# Nanobody substitutions against ribosome-binding factor A

Target, ribosome-binding factor A from Bacillota: MKKVRTDRISEEIKRELAQIVPGRIKDPRVTGLVSITAVEVTNDLSYAKVYVTRYGNQTQEEKDSLLKGLEKASGFIRGELGKNIKIRHVPQLLFTLDTSLEYGAKIDSLINKVKEPKDESNNGHSEDN

Starting nanobody, numbered sequentially along the chain: QVQLVESGGGLVQAGGSLRLSCAASGITSPLDTMGWYRQAPGKERELVAGIEVIFGRTYYADSVKGRFTISRDNAKNTVYLQMNSLKPEDTAVYYCAATLFAGAGEIYWGQGTQVTVSS

This is the structural model for those sequences.
């Protein structure tokens, strides 16, 4: 996070999403204790990457279901953001699971997935090319 | 279905350069990350370089830092790996890899392209 302006917008979006996502989404796939842990925005505000987590152990299928529910609700969520944040263009929301709180940790997760036993994401396929 | 097509591999003398390309097609969700892994004979596949497609942040393995540069052309869903100052230990099959937002956490792989650096 480098620019002060994008940091402030990211925090403002994060605050609003923390009220919208846990309490106002009706989709049954968005259940449990869901938290917004970080938000990153592009400099032109076209995209916002929204990191979410849900307490408890979850299968990969349950994690994917949560993300699909949030993606389906993105129009509603953007509408609610537009009511409370004074920006001309509400960014497109890209939801991802917070297996890490940082960009560097995500890349490290890719390294770990290649070298770990096949529990999640496998080694990206066991195929030879 | 996501498909990744690599090109640009070949044989080059030590100290030389190559440029790899990877074009993605069949994309139904936004691309999250793309990058290159490599696998030399008798070794495990290792991540060489990665880039966030939308946010542009990059990663490089220590062994290639300063010599390799990853870049993107988002209009073409293509990433490039510029490989300079090549060494014989860079010899490997290089595989393009990609992930999607809202995917199942799956890594999609290309077919691989051979890079051979002769001494």
């Amino acid at each position: 996070m480098k620019k002060v302006r994008t940091d402030r917008i990211s925090e403002e979006i994060k605050r609003e999403l923390a009220q919208i996502v846990p309490g106002r989404i009706k989709d049954p796939r968005v259940t449990g204790l869901v938290s917004i842990t970080a938000v990153e925005v592009t400099n032109d505000l076209s995209y916002a990457k929204v990191y979410v987590t849900r307490y408890g152990n979850q299968t990969q299928e349950e994690k994917d279901s949560l993300l699909k529910g949030l993606e389906k609700a993105s129009g509603f969520i953007r509408g609610e953001l537009g009511k409370n944040i004074k920006i001309r263009h509400v960014p497109q929301l890209l939801f991802t699971l917070d297996t890490s709180l940082e960009y560097g940790a995500k890349i490290d997760s890719l390294i770990n997935k290649v070298k770990e036993p096949k529990d999640e994401s496998n080694n990206g396929h066991s195929e030879d090319n | 279905q996501v498909q990744l097509v690599e090109s640009g591999g070949g044989l080059v003398q030590a100290g030389g350069s190559l440029r790899l390309s990877c074009a993605a097609s069949g994309i139904t969700s936004p691309l999250d990350t793309m990058g290159w892994y490599r696998q030399a004979p008798g070794k495990e596949r290792e991540l060489v370089a990665g880039i966030e497609v939308i946010f542009g942040r990059t990663y490089y393995a220590d062994s290639v830092k300063g010599r390799f540069t990853i870049s993107r052309d988002n209009a073409k869903n293509t990433v490039y790996l510029q490989m300079n100052s090549l060494k014989p230990e860079d010899t490997a099959v290089y595989y393009c890899a990609a992930t999607l937002f809202a995917g199942a956490g799956e890594i999609y792989w290309g077919q691989g392209t051979q890079v051979t650096v002769s001494s």

All structures and outcomes here came from computation, and none from measurement.

## CDR2 and CDR3 around the target's strands

Step 1 made E52N/G105R in the starting design, and predicted affinity fell sharply. Binder E52 in CDR2 had formed a salt bridge with target K49, while binder G105 in CDR3 had only grazed target K113. The variant could not be placed reliably on the target. Removing an acid beside one lysine and adding a base near another may both have hurt, but their effects were not separated.

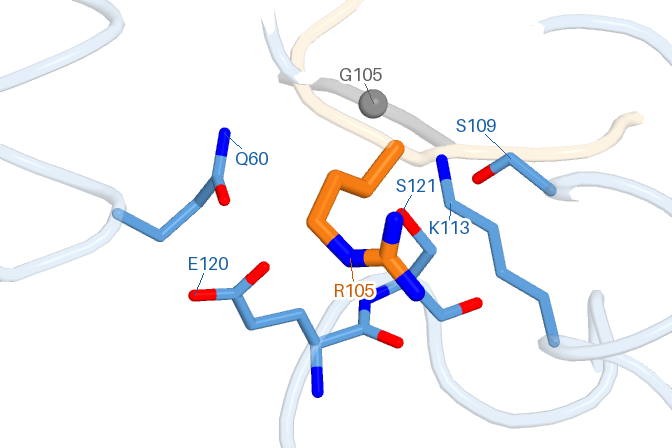
G105R near target Q60, S109 and K113, with the variant laid onto the earlier pose, the old side chain gray, the new one orange and target residues blue. Each close-up shows one of several predicted models, with close polar atoms joined by dashes; the discussion ignores those that don't recur across predictions.

Step 2 tried R57Y in the starting design, and predicted affinity was lower. Binder R57 in CDR2 had paired with target E40, although it also lay near the like charge of target K49. The tyrosine variant had no dependable binding pose. Tyrosine cannot form a salt bridge, so the pairing was probably worth more than any relief from repulsion.

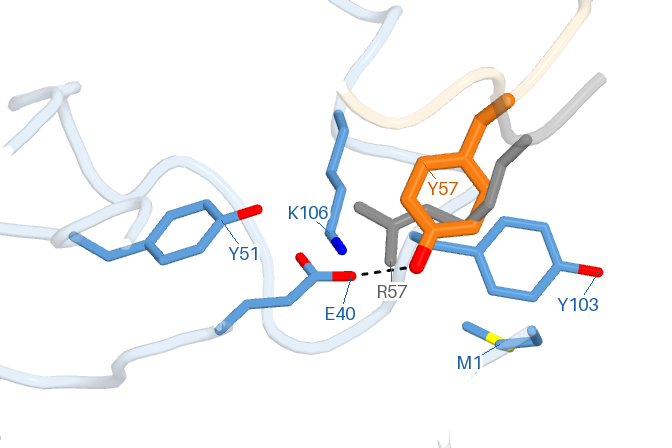
R57Y with target E40, Y51, Y103 and K106.

Step 3, F55H/F101E, gave much lower predicted affinity. Binder F55 in CDR2 had rested against target E40, V41, T42 and K49, and binder F101 in CDR3 against target K49 and L94. The new pose was too uncertain to interpret. More polar side chains plausibly covered these strands less well, though neither substitution could be blamed individually.

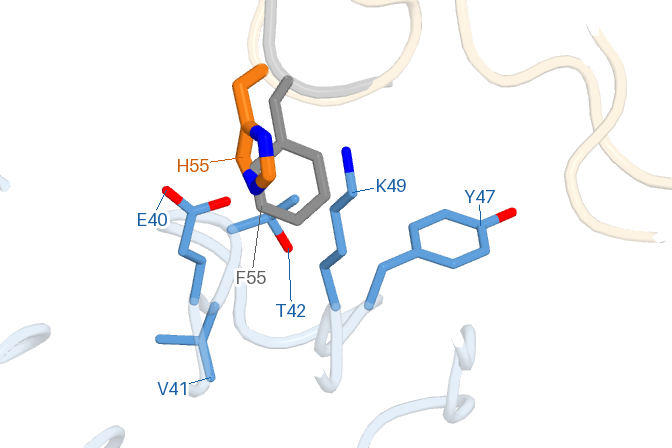
F55H, laid onto the earlier pose, with target E40, V41, T42, Y47 and K49.

## CDR3 and the neighbouring loops

Step 4 introduced G103N, and predicted affinity rose, making this variant the incumbent, or best design so far. Binder G103 in CDR3 had brushed target D64, and the asparagine lightly touched both D64 and K68 on that target helix. The pose shifted, bringing binder I107 against target V114. Such faint local contacts did not clearly explain the gain, which may have come from a change in loop shape or flexibility.

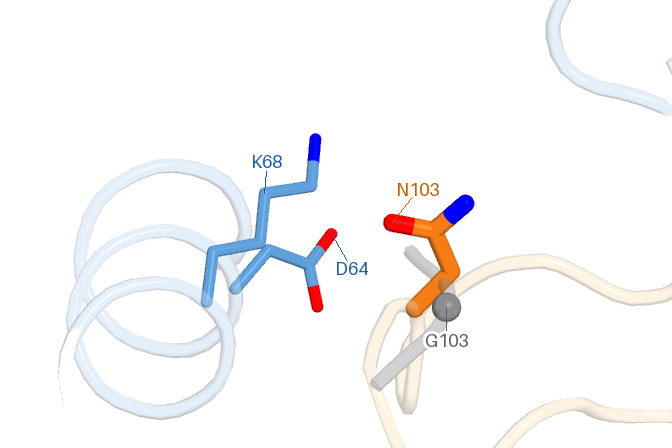
G103N beside target D64 and K68.

Step 5 added R57Y/G105R to the incumbent, and predicted affinity fell steeply. Binder R57 had still been paired with target E40, and binder G105 had lain at the margins of target Q60, D64 and K118. No trustworthy pose emerged. The fall exceeded that for R57Y alone, hinting at a further cost from R105, although the two steps began from different designs.

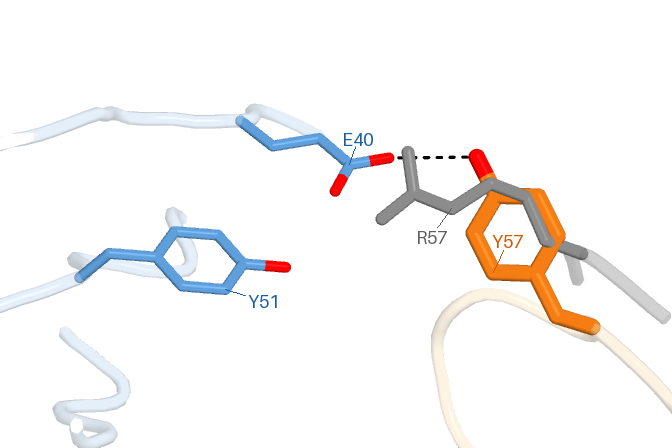
R57Y beside target E40 and Y51.

With F101T in step 6, predicted affinity was far lower. The binder's phenyl ring had spanned target K49, L94 and T96, whereas the threonine variant could not be positioned with confidence. A short, polar side chain was probably unable to cover both the leucine and the hydrocarbon stem of the lysine.

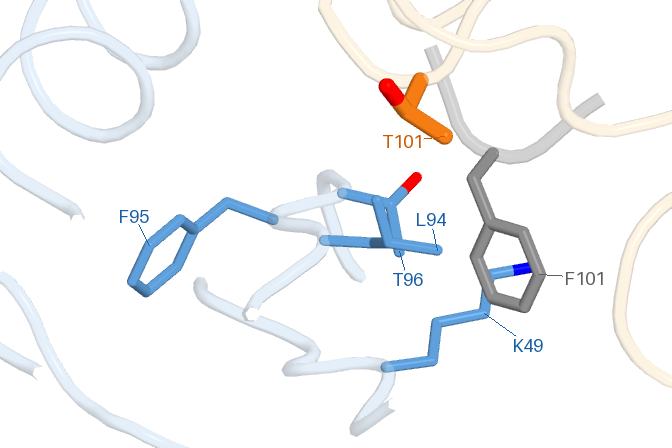
F101T with target K49, L94, F95 and T96.

Step 7 made F55L, and predicted affinity fell. Leucine retained the binder's contacts with target E40 and K49 but no longer packed against V41 or T42. The pose moved, adding some packing elsewhere, but it also brought binder E106 near the like charge of target D64 and parted binder I107 from target V114. The broader ring seemed better suited to this patch.

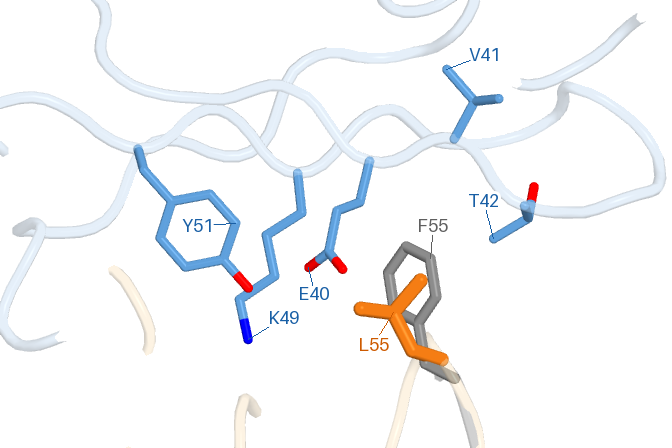
F55L with target E40, V41, T42, K49 and Y51.

Step 8 combined A102E/G105Y and gave lower predicted affinity. Like the alanine before it, binder E102 only skimmed target D64, L67, K68 and E71. In a shifted pose, binder Y105 lay against target Q60, D64 and L97, where glycine had made little contact. Placing an acid near target D64 and E71 may have outweighed that packing, or the tyrosine itself may have fitted poorly.

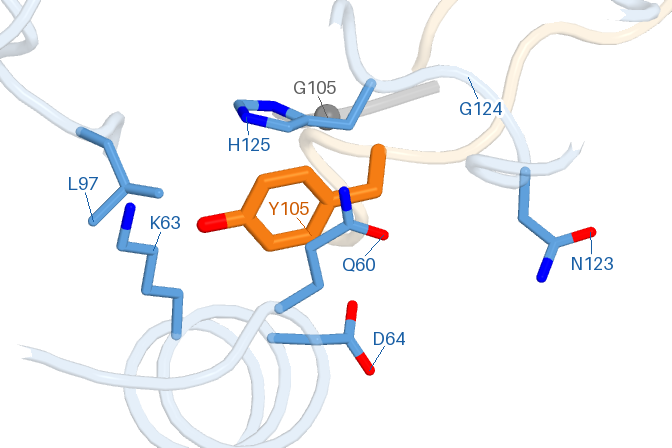
G105Y with target Q60, K63, D64 and L97.

After T33V in step 9, predicted affinity was lower than the incumbent's. This CDR1 position of the binder leaned on target L110 with either side chain, and a change in pose added contact between binder I54 and target L94. Valine resembles threonine in shape but lacks its hydroxyl. The contacts did not reveal why that mattered.

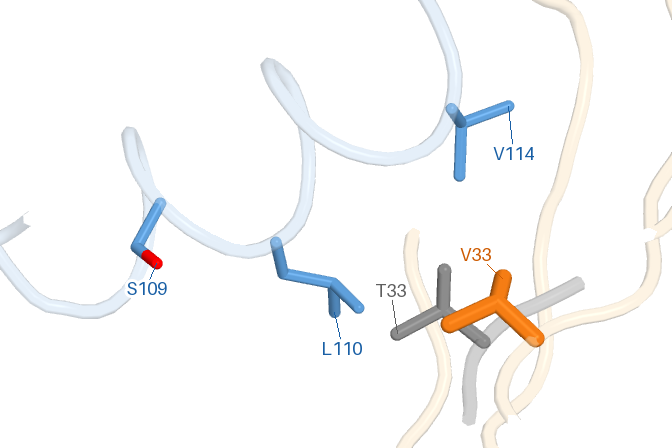
T33V near target S109, L110 and V114.

Step 10 tested F101W, and predicted affinity fell a long way. The binder's phenylalanine had sat on target K49, L94 and T96, but no reliable arrangement was found with tryptophan. Aromatic character alone was apparently insufficient, perhaps because the larger indole did not fit the same space.

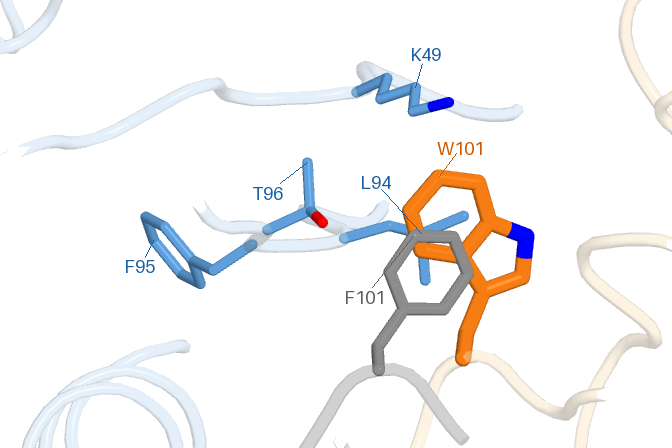
F101W with target K49, L94, F95 and T96.

## CDR3 between the target's helices and sheet

Step 11, A104I, lowered predicted affinity. The backbone of binder A104 had hydrogen-bonded to target D64 and K113. Isoleucine reached target L67 and L97 and kept the bond to K113, but the bond to D64 disappeared, and the altered pose took binder Y37 off target V114. The new hydrophobic contact apparently did not repay those changes, possibly because a side chain branched so near the backbone constrained the loop.

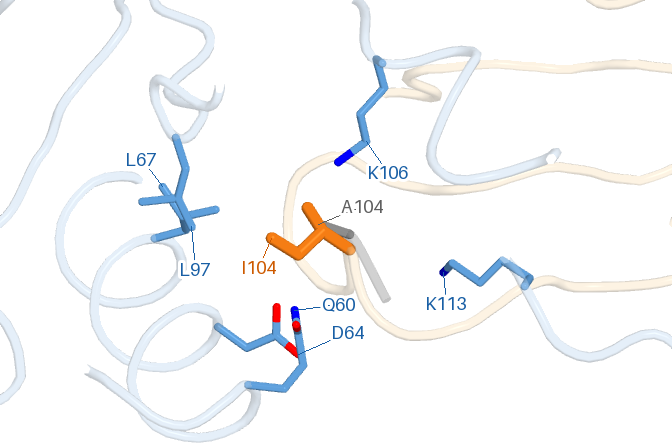
A104I with target D64, L67, L97 and K113.

In step 12, G105Q left predicted affinity lower. The binder's glutamine settled against target Q60 and D64, which glycine had scarcely reached, while binder I107 lost its packing with target V114 as the pose moved. One possible cost was partly burying a polar amide without a compensating hydrogen bond.

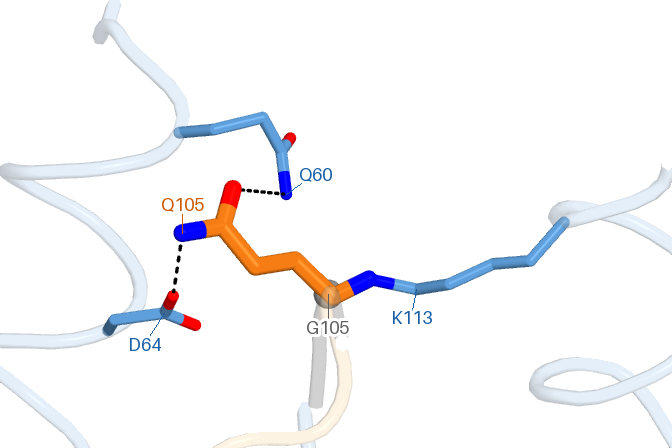
G105Q with target Q60, D64 and K113.

Step 13 made N103D, and predicted affinity was essentially unchanged, so the incumbent kept N103. The binder's asparagine had made only glancing contact with target D64 and K68. Aspartate put a negative charge close to D64, and binder I107 slipped off target V114. Neither change carried an evident cost, perhaps because position 103 remained exposed to water.

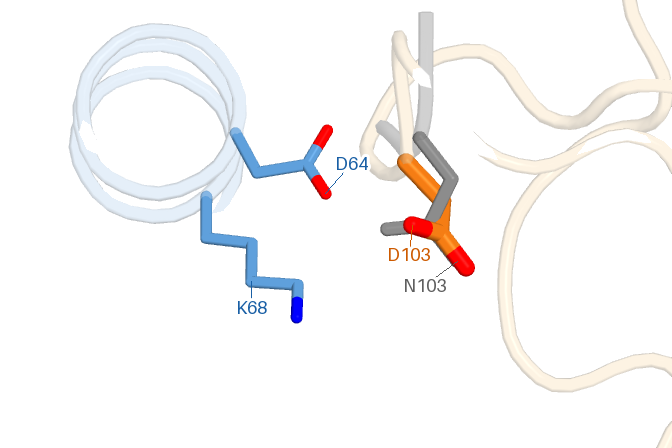
N103D beside target D64 and K68.

Step 14 introduced A102Y/A104L, and predicted affinity was higher, so both substitutions joined G103N in the incumbent. Where alanine had hardly touched the target, binder Y102 packed against target L67, E71 and F95 and hydrogen-bonded to the backbone of F95. Binder L104 met target L67 and L97, giving up the alanine's backbone bonds to target D64 and K113. The pose shifted, and binder I107 lost its packing with target V114.

Together, the larger side chains plausibly filled a mostly hydrophobic patch between helix and strand. Neither was tested alone, and A104I had reached the same two leucines without benefit, so that contact was not a sufficient explanation.

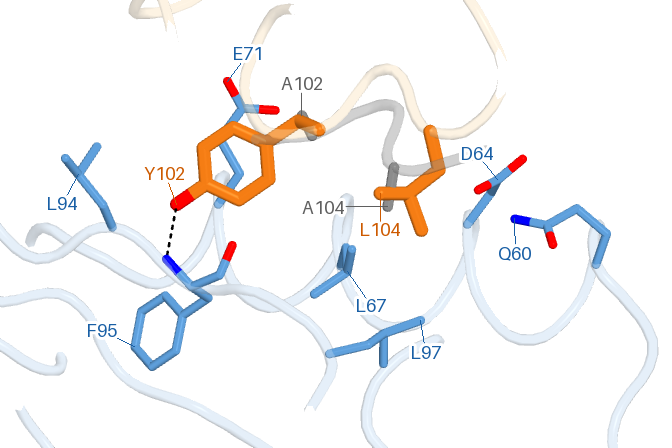
A102Y/A104L with target D64, L67, E71, F95 and L97.

With I107M in step 15, predicted affinity stayed about level, and the incumbent was retained. Both binder side chains lay against target K113. In the adjusted pose, binder L104 gained a backbone hydrogen bond to target D64, while binder T33 left target L110 and binder R57 lost a hydrogen bond to target Y51. Either nonpolar residue seemed adequate beside the lysine's stem.

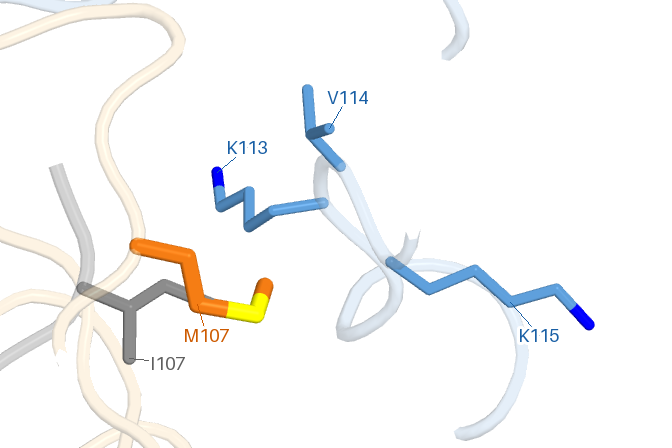
I107M near target K113, V114 and K115.

Step 16 tried G105L, and predicted affinity rose, giving a new incumbent. Binder G105 had merely brushed target K113, whereas leucine lay along target Q60, E61 and D64. As the pose changed, binder Y37 hydrogen-bonded to the backbone of target I111, binder T99 met target L110, and binder T33 moved from target L110 to K106.

Leucine may have covered the hydrocarbon portions of these polar helix residues, or helped by reseating the binder. Glutamine and tyrosine had also reached this helix, but in designs lacking Y102 and L104, so the surrounding loop may have mattered too.

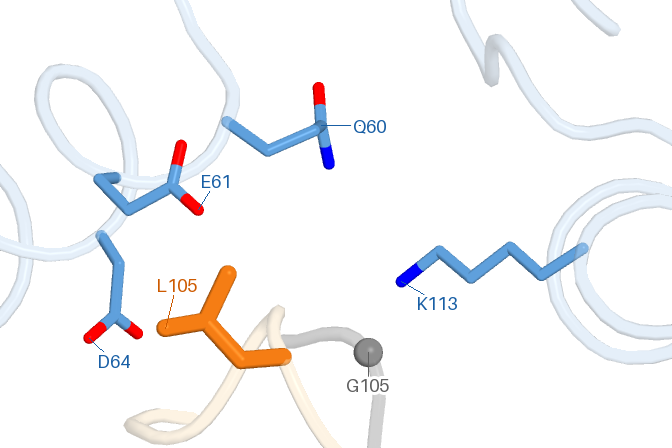
G105L with target Q60, E61, D64 and K113.

Step 17 made F101I, and predicted affinity was much lower. The binder's isoleucine kept contact with target L94 and formed a backbone hydrogen bond to target T96, but lost the ring's packing on K49 and T96. The shifted pose also broke the salt bridge from binder E52 to target K49, the bond from binder Y37 to target I111, and the contact of binder T33 with target K106. The phenyl ring's shape therefore seemed to support the wider interface.

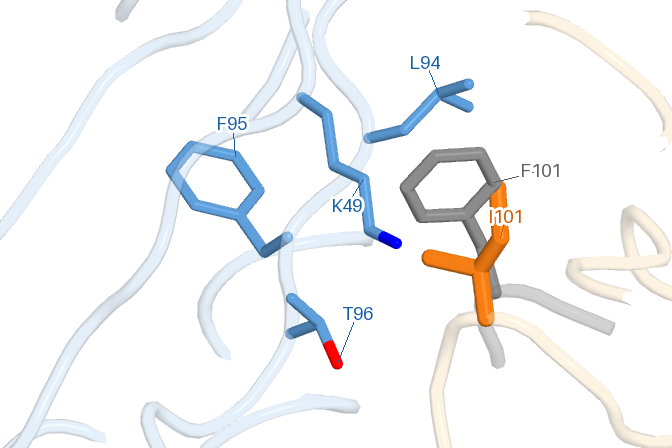
F101I with target K49, L94, F95 and T96.

## The whole interface

The best design came from step 16 and carried A102Y/G103N/A104L/G105L. Its predicted affinity was far higher than the starting nanobody's, and its interface was modelled with confidence.

Final sequence: QVQLVESGGGLVQAGGSLRLSCAASGITSPLDTMGWYRQAPGKERELVAGIEVIFGRTYYADSVKGRFTISRDNAKNTVYLQMNSLKPEDTAVYYCAATLFYNLLEIYWGQGTQVTVSS

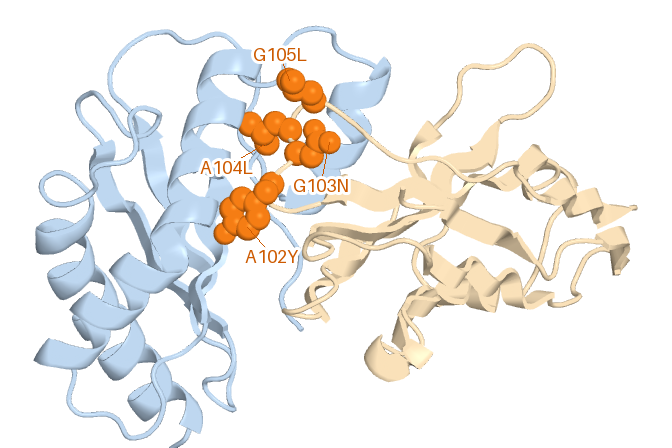
The final complex, with the target pale blue, the binder pale orange and the side chains that differ from the start as orange spheres.

On the target's strands, the predictions favored keeping phenylalanine at binder positions 101 and 55. F101, over target K49, L94 and T96, was especially demanding, since small polar, branched aliphatic and larger aromatic replacements all lowered predicted affinity greatly. F55 covered target E40 to T42 more fully than leucine did. Complementary charges also appeared useful, with binder R57 facing target E40 and binder E52 facing target K49, although E52 was never changed alone.

Toward the target helix spanning Q60 to E71 and the adjacent F95 and L97, the predictions favored tyrosine at binder position 102 together with leucine at 104, and then another leucine at 105. Position 103 did better with asparagine than glycine and accepted aspartate about equally. Along the target helix from K106 to V114, threonine was preferred to valine at binder position 33, while binder position 107 took isoleucine or methionine.

The predictions argued against replacing either phenylalanine or giving up the CDR2 salt bridges. They also disfavored isoleucine at binder position 104 and glutamine at 105 in the loop where these were tried, even though both added packing. Glutamate at 102 and arginine or tyrosine at 105 appeared only in paired substitutions with lower predicted affinity, so the case for avoiding them was less certain.